User: What is the target?

Advisor: It is 7-methyl-GTP pyrophosphatase. The binding site combines helices and loops, with nonpolar side chains flanked by charged ones.

User: Here are the sequences.

Target: MAEAESTPERIVLASRSPYRADLLRRLVPDFKQHPADIDESINAEESPEAYVGRLSREKALAVASACDEPALVIGSDQAAVLDGEILGKPGDLETGVAMLSRAAGHEVRFLTGLCLIDSRFPDRCVEHLDRTRVHFRQFGEDTARRYLEREPALDCAGSFRCEGLGISLFDGIESEDPTALIGLPLIAVARGLRGLGYEI

Starting binder, 78 residues: HHHDDDDDAFEFMQFRLAAHALAHGGGPNAARWLVRFLRSRLERGEGLSEAQKEGLRLMIEEYEEIDAENQARLRAQQ

This is the structural model for those sequences.
Amino acid sequence: MAEAESTPERIVLASRSPYRADLLRRLVPDFKQHPADIDESINAEESPEAYVGRLSREKALAVASACDEPALVIGSDQAAVLDGEILGKPGDLETGVAMLSRAAGHEVRFLTGLCLIDSRFPDRCVEHLDRTRVHFRQFGEDTARRYLEREPALDCAGSFRCEGLGISLFDGIESEDPTALIGLPLIAVARGLRGLGYEI
Amino acid sequence: HHHDDDDDAFEFMQFRLAAHALAHGGGPNAARWLVRFLRSRLERGEGLSEAQKEGLRLMIEEYEEIDAENQARLRAQQ
Repeated sequence: MAEAESTPERIVLASRSPYRADLLRRLVPDFKQHPADIDESINAEESPEAYVGRLSREKALAVASACDEPALVIGSDQAAVLDGEILGKPGDLETGVAMLSRAAGHEVRFLTGLCLIDSRFPDRCVEHLDRTRVHFRQFGEDTARRYLEREPALDCAGSFRCEGLGISLFDGIESEDPTALIGLPLIAVARGLRGLGYEI
Repeated sequence: HHHDDDDDAFEFMQFRLAAHALAHGGGPNAARWLVRFLRSRLERGEGLSEAQKEGLRLMIEEYEEIDAENQARLRAQQ
């Protein structure tokens, strides 16, 4: 009786992202990561907001359904949106330059979805959608190229030594929770955990 | 259609862009918070390539400079 009403102490992050894990570690000192294997295809006519929310929920549900013991499961997903279009990941430098050049002078919306599930009641999801607006300043293709040639994942030795302060691509951001832009909206996570009865 | 389980290089690039935006646009203490966050990530080291570790070190140096400038500016206003 009492055990059935007690909030699980176990926290599971339904993500293999090291950045989401690092963020969650700021709130919860002990948790497990359990990757979600779901179909991440976008549905026909699905808005970016609905897509991100659905993936967040499906990741949390998939992991919650696999739990051997009661747990609070955290699912999340993020997409960048320009002019209503979800920006895909670039496969090479030239695609990245083209994408960043499209962003110049525009607002890109970063959508970060969140779903918390108590694995004992998988029909109930505490949901949140963070919307962070990033305002890109006007810049040309040469600036975009120089910025991306600094990217460590593309070339760590030769192109990484650019001056960060000398190249600012941004006019500003509008955010309720800056941690969402990094990968996980910690204010909403803390609120959701408290709402589920987790002491935080 | 980005997701968090496929491509370490893409995930790091997106993280770097997000961190850079936050450091410049997130207020006077954002760079300080990022330095602490990045150092913690680097100390754990799990799942980082040597290129990614070097990238984190350079980001830390950059954001330490931004933070120092921001803090000096704040103190001058007091």

How are candidates judged?

Advisor: Each is compared with the baseline, the best design so far. All structures and binding effects come from computer predictions rather than measurements.

User: Binder A19, in helix 1, grazes target I182. What does A19Q do?

Advisor: It is predicted to impair binding severely, leaving no reliable pose. Glutamine may be too large or polar for this spot.

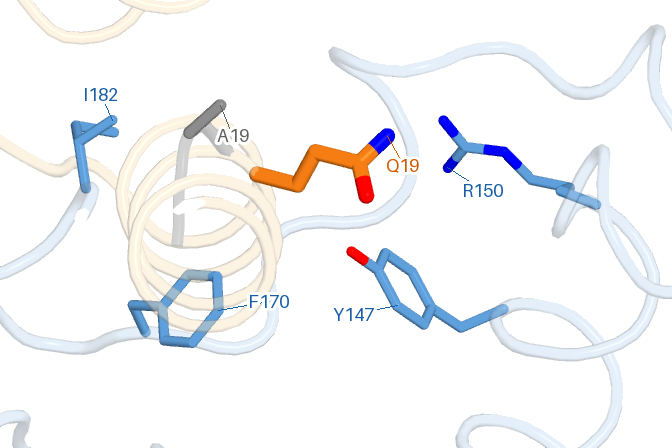
A19Q overlaid on the baseline pose near Y147, R150, F170 and I182, with the old side chain gray, the new orange and target residues blue. These views use one predicted model apiece and draw its polar contacts as dashes; some don't hold up in repeat predictions, and the text doesn't count them.

User: In the same helix, F12 rests on target P152. What about F12N?

Advisor: Predicted binding is essentially unchanged. Asparagine hydrogen-bonds to target Y19 instead, so the ring seems dispensable. The baseline stays.

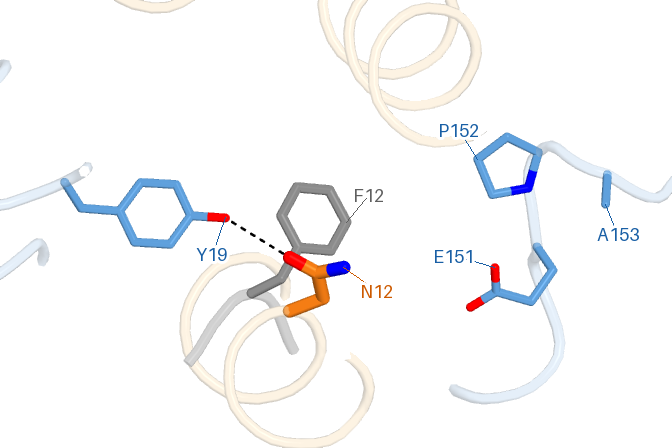
F12N with target Y19, E151 and P152.

User: Binder loop residue D5 brushes target R16, while Q14 in helix 1 has no lasting partner. And D5A with Q14Y?

Advisor: The pair is predicted to leave binding about level and is not kept. Tyrosine reaches target F110 and alanine has no steady contact, so any effects appear small or offsetting.

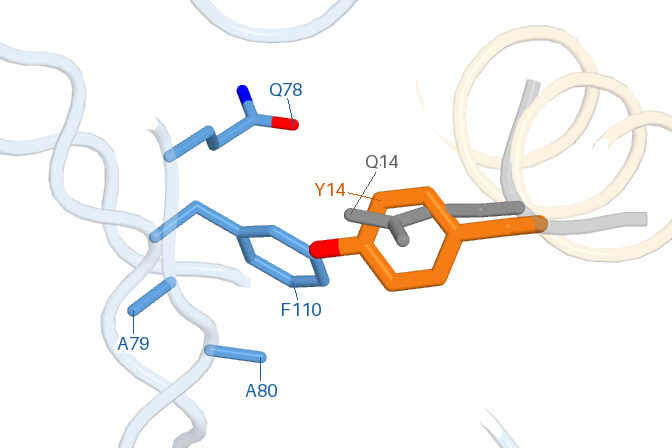
Q14Y with target Q78 and F110.

User: Consider H3K, F15W, R44K and A51F. Binder F15 lies against target Y19 and I182, and R44 in helix 2 pairs with target D22. H3 and A51 only skim target E40 and P152.

Advisor: Together they are predicted to impair binding. Tryptophan keeps both partners and hydrogen-bonds to the backbone of target I182, but the pose shifts, K44 loses the salt bridge, and binder E11 leaves target S17 and Y19. Those losses may outweigh the gains.

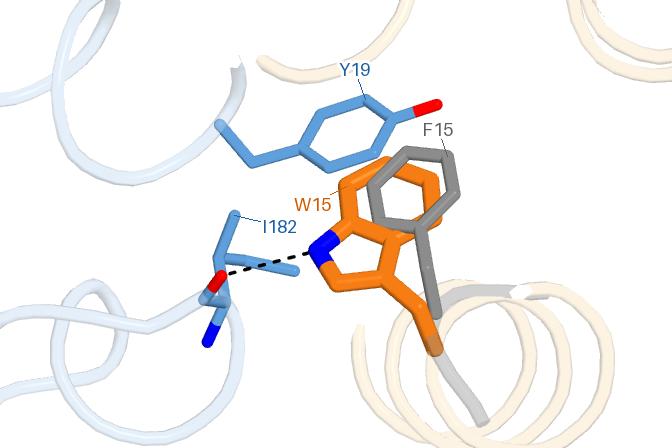
F15W with target Y19 and I182.

User: What about F12R, M13G, A18Y and F37K? Besides F12 on target P152, M13 touches target P90 and E151, A18 target L181, and F37, in helix 2, target D22, L23 and I182.

Advisor: This candidate is predicted to impair binding drastically, and no dependable pose emerges. Lost packing, crowding or a buried charge could each contribute.

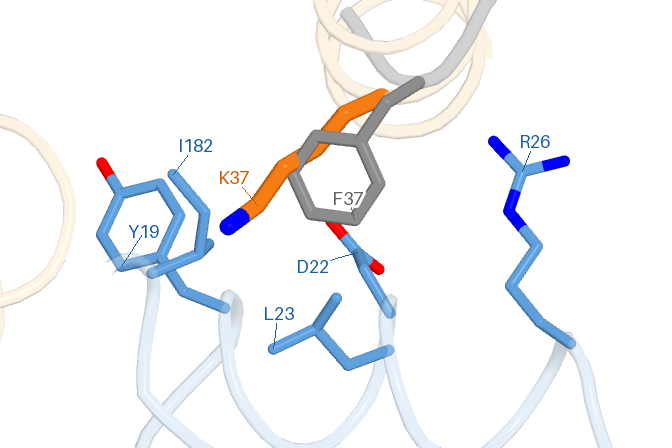
F37K overlaid on the baseline pose near target D22, L23 and I182.

User: Binder E11 hydrogen-bonds to target S17 and touches Y19. Binder R16 pairs with target E151, beside the like-charged R150. How do E11Y and R16A fare?

Advisor: They are predicted to impair binding. Tyrosine merely rests on target S17, alanine hardly reaches target E151, and the binder shifts. Losing both polar links is a plausible cause.

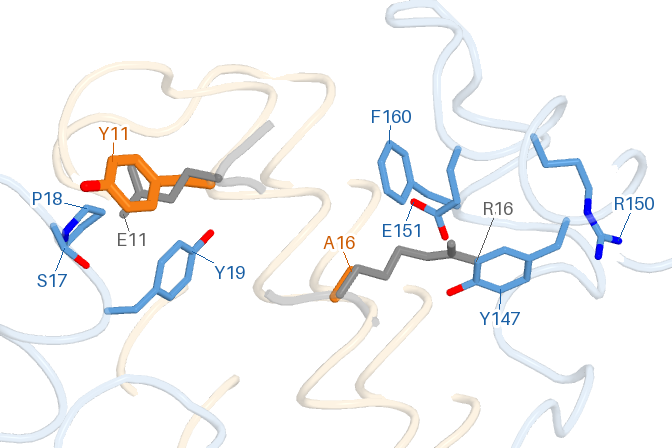
E11Y and R16A with target S17, Y19, R150 and E151.

User: Binder G25, in helix 1, lightly touches target I173, as S40 in helix 2 does target R26. What follows from G25I with S40W?

Advisor: A large impairment of binding is predicted, with no trustworthy pose. One or both positions may lack room for such bulk.

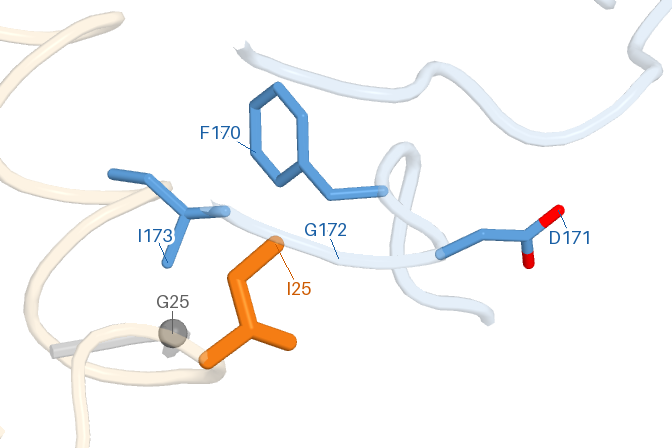
G25I with target F170 and I173.

User: And R16K with R36I? Binder R16 pairs with target E151, and R36 in helix 2 makes a backbone hydrogen bond with target R26.

Advisor: Predicted binding hardly changes, so the baseline stands. The pose moves and isoleucine only grazes target R26, but lysine preserves the salt bridge, perhaps the more useful contact.

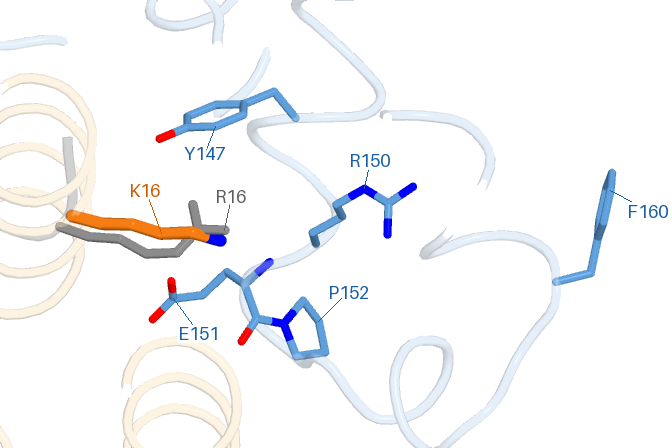
R16K with target R150 and E151.

User: What of E11W and G26V in helix 1? The glutamate bonds to target S17, and the glycine skims target I173.

Advisor: They are predicted to impair binding heavily, and the pose becomes uncertain. Tryptophan cannot accept a hydrogen bond as glutamate does, and valine may crowd a close approach.

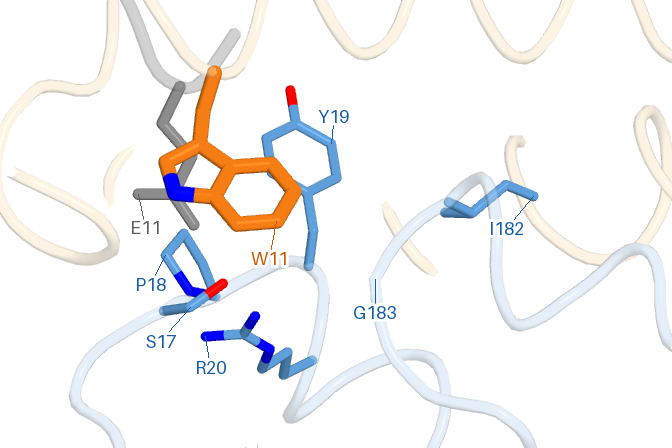
E11W with target S17, P18 and Y19.

User: Binder F37 covers target D22, L23 and I182, while E65 in helix 3 brushes target L165. What about F37V with E65H?

Advisor: Predictions have this pair impairing binding sharply, without a credible pose. Valine may be too short to fill the space, though histidine could share the blame.

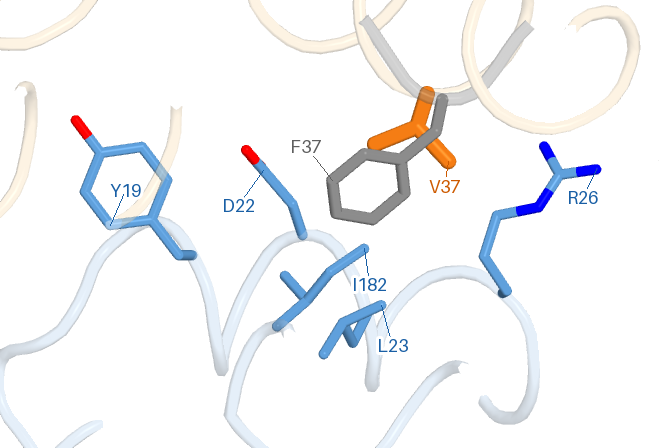
F37V with target D22, L23 and I182.

User: Take R16I, L22F, G55W and L58V. Binder R16 pairs with target E151, and L22 sits on target P178 and I182. In helix 3, G55 grazes target P152 and L58 meets target F160.

Advisor: The combination is predicted to impair binding. Tryptophan spreads across target R150, E151, P152, F160 and L165, and F22 and V58 keep the old partners. However, the pose shifts and I16 loses the salt bridge, which added packing may not repay.

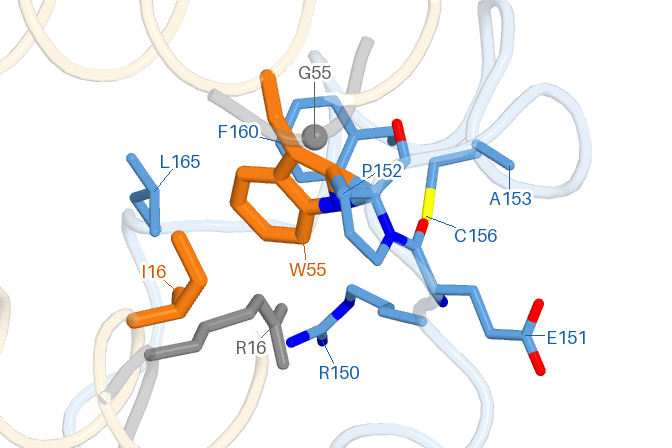
R16I and G55W with target R150, E151, P152 and F160.

User: Binder H20, in helix 1, lies against target Y147 and F170 and hydrogen-bonds to the I167 backbone. What does H20D do?

Advisor: It is predicted to improve binding and becomes the baseline. In a shifted pose, aspartate hydrogen-bonds to target Y147 and still touches F170. Its carboxylate probably suits the tyrosine hydroxyl and the nearby positive charge of target R150.

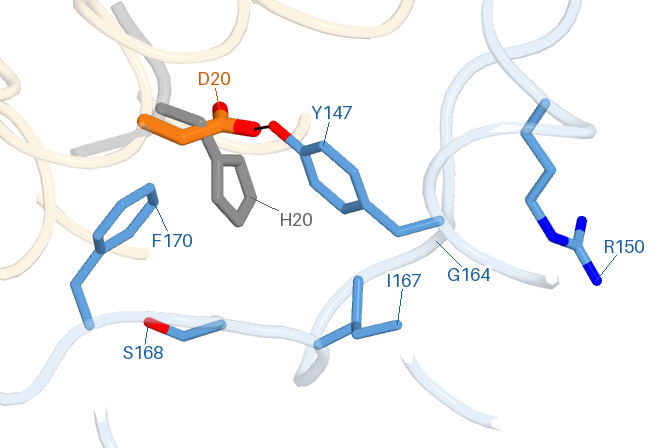
H20D with target Y147, R150 and F170.

User: Its neighbor A21 rests on target F170. And A21F?

Advisor: That replacement is predicted to impair binding greatly. The ring reaches target F110, V134, F136, F170, I173 and L181, but the binder moves and its D20 comes off F170. Despite the extra contacts, the ring probably wedges the helix out of place.

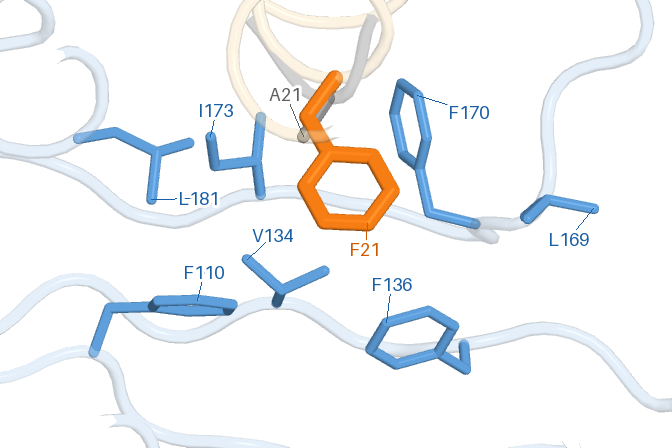
A21F with target V134, F136, F170 and L181.

User: How about A9S, F10L, E11V and A21S, all in helix 1? A9 skims target A153, F10 touches target K89 and P90, E11 bonds to target S17, and A21 meets target F170.

Advisor: The set is predicted to impair binding badly. Leucine scarcely reaches target P90, valine loses the hydrogen bond, and S21 puts a hydroxyl against nonpolar target V134 and F170. Any of these could be costly.

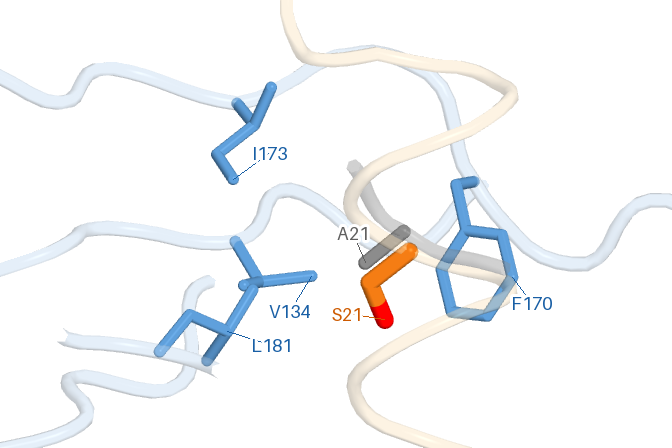
A21S with target V134 and F170.

User: Binder loop residue L48 has no steady partner, and G55 now brushes target F160. What about L48I with G55E?

Advisor: An improvement in binding is predicted, and both enter the baseline. Glutamate forms a salt bridge with target R150, while isoleucine still lacks a steady contact. Charge pairing is the likelier explanation, though neither replacement is tested alone.

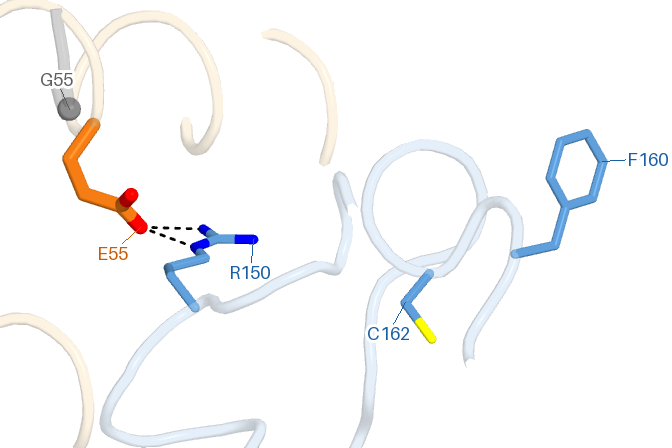
G55E with target R150 and F160.

User: Binder F15 sits against target Y19 and I182. What does F15Y do?

Advisor: Tyrosine is predicted to impair binding. It keeps the same partners, so the contacts do not explain why. Burying its hydroxyl may carry a cost.

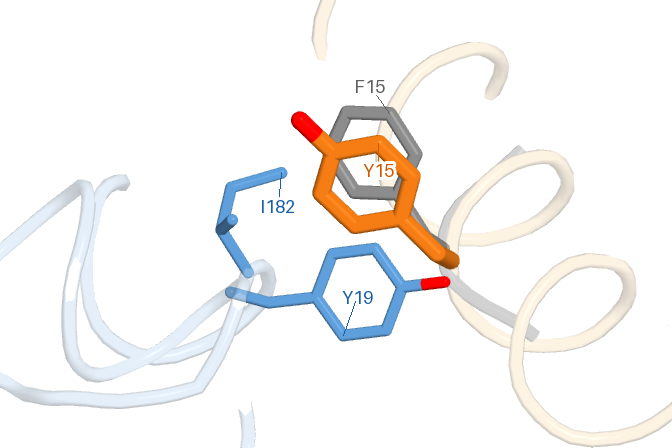
F15Y with target Y19 and I182.

User: And H24R, F37L, R41L and E61P? Binder H24 touches target S168, and F37 target D22, L23 and I182. R41, in helix 2, meets target P18 and Y19 and pairs with D22. E61, in helix 3, has no lasting partner.

Advisor: These are predicted to improve binding, and all are carried forward. R24 stays on target S168, L37 touches target D22 and I182, and L41 target Y19 and D22. Binder L22 gains target I173 and L181, and binder W33 gains target I182. Closer nonpolar packing may outweigh the lost salt bridges to target D22 and from binder E62 to target R150, but no single replacement can take credit.

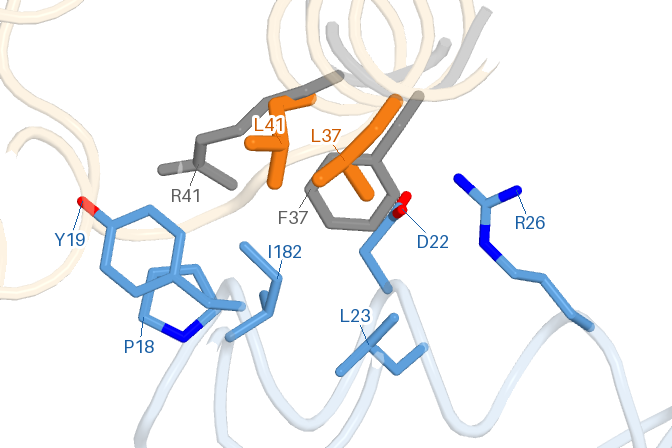
F37L and R41L with target Y19, D22 and I182.

User: Which design is best overall?

Advisor: That last candidate, carrying H20D, H24R, F37L, R41L, L48I, G55E and E61P. It is predicted to bind far better than the start, with a confidently modelled interface.

Final sequence: HHHDDDDDAFEFMQFRLAADALARGGGPNAARWLVRLLRSLLERGEGISEAQKEELRLMIPEYEEIDAENQARLRAQQ

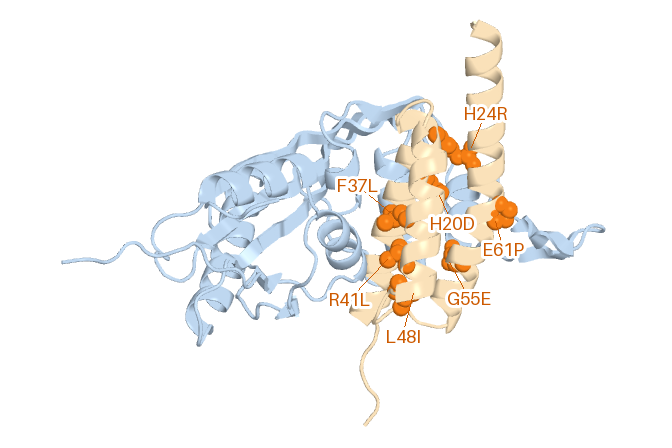
The final complex, with the target pale blue, the binder pale orange and changed side chains as orange spheres.

User: What does this target want from a binder?

Advisor: The predictions favor a snug nonpolar core around target Y19, L181 and I182, supplied by binder F15, A18, L22, W33, L37 and L41. They favor aspartate at binder position 20 for target Y147, and probably glutamate at 55 for target R150. Binder E11, bonding to target S17, a positive residue at 16 and F10 on target P90 also look worth keeping, although that evidence comes from combined replacements.

The predictions argue against glutamine at binder position 19, phenylalanine at 21 and tyrosine at 15. Less certainly, they discourage bulk at glycines 25 and 26, and valine or lysine at 37. Here, fit appears to matter more than simply touching more of the target.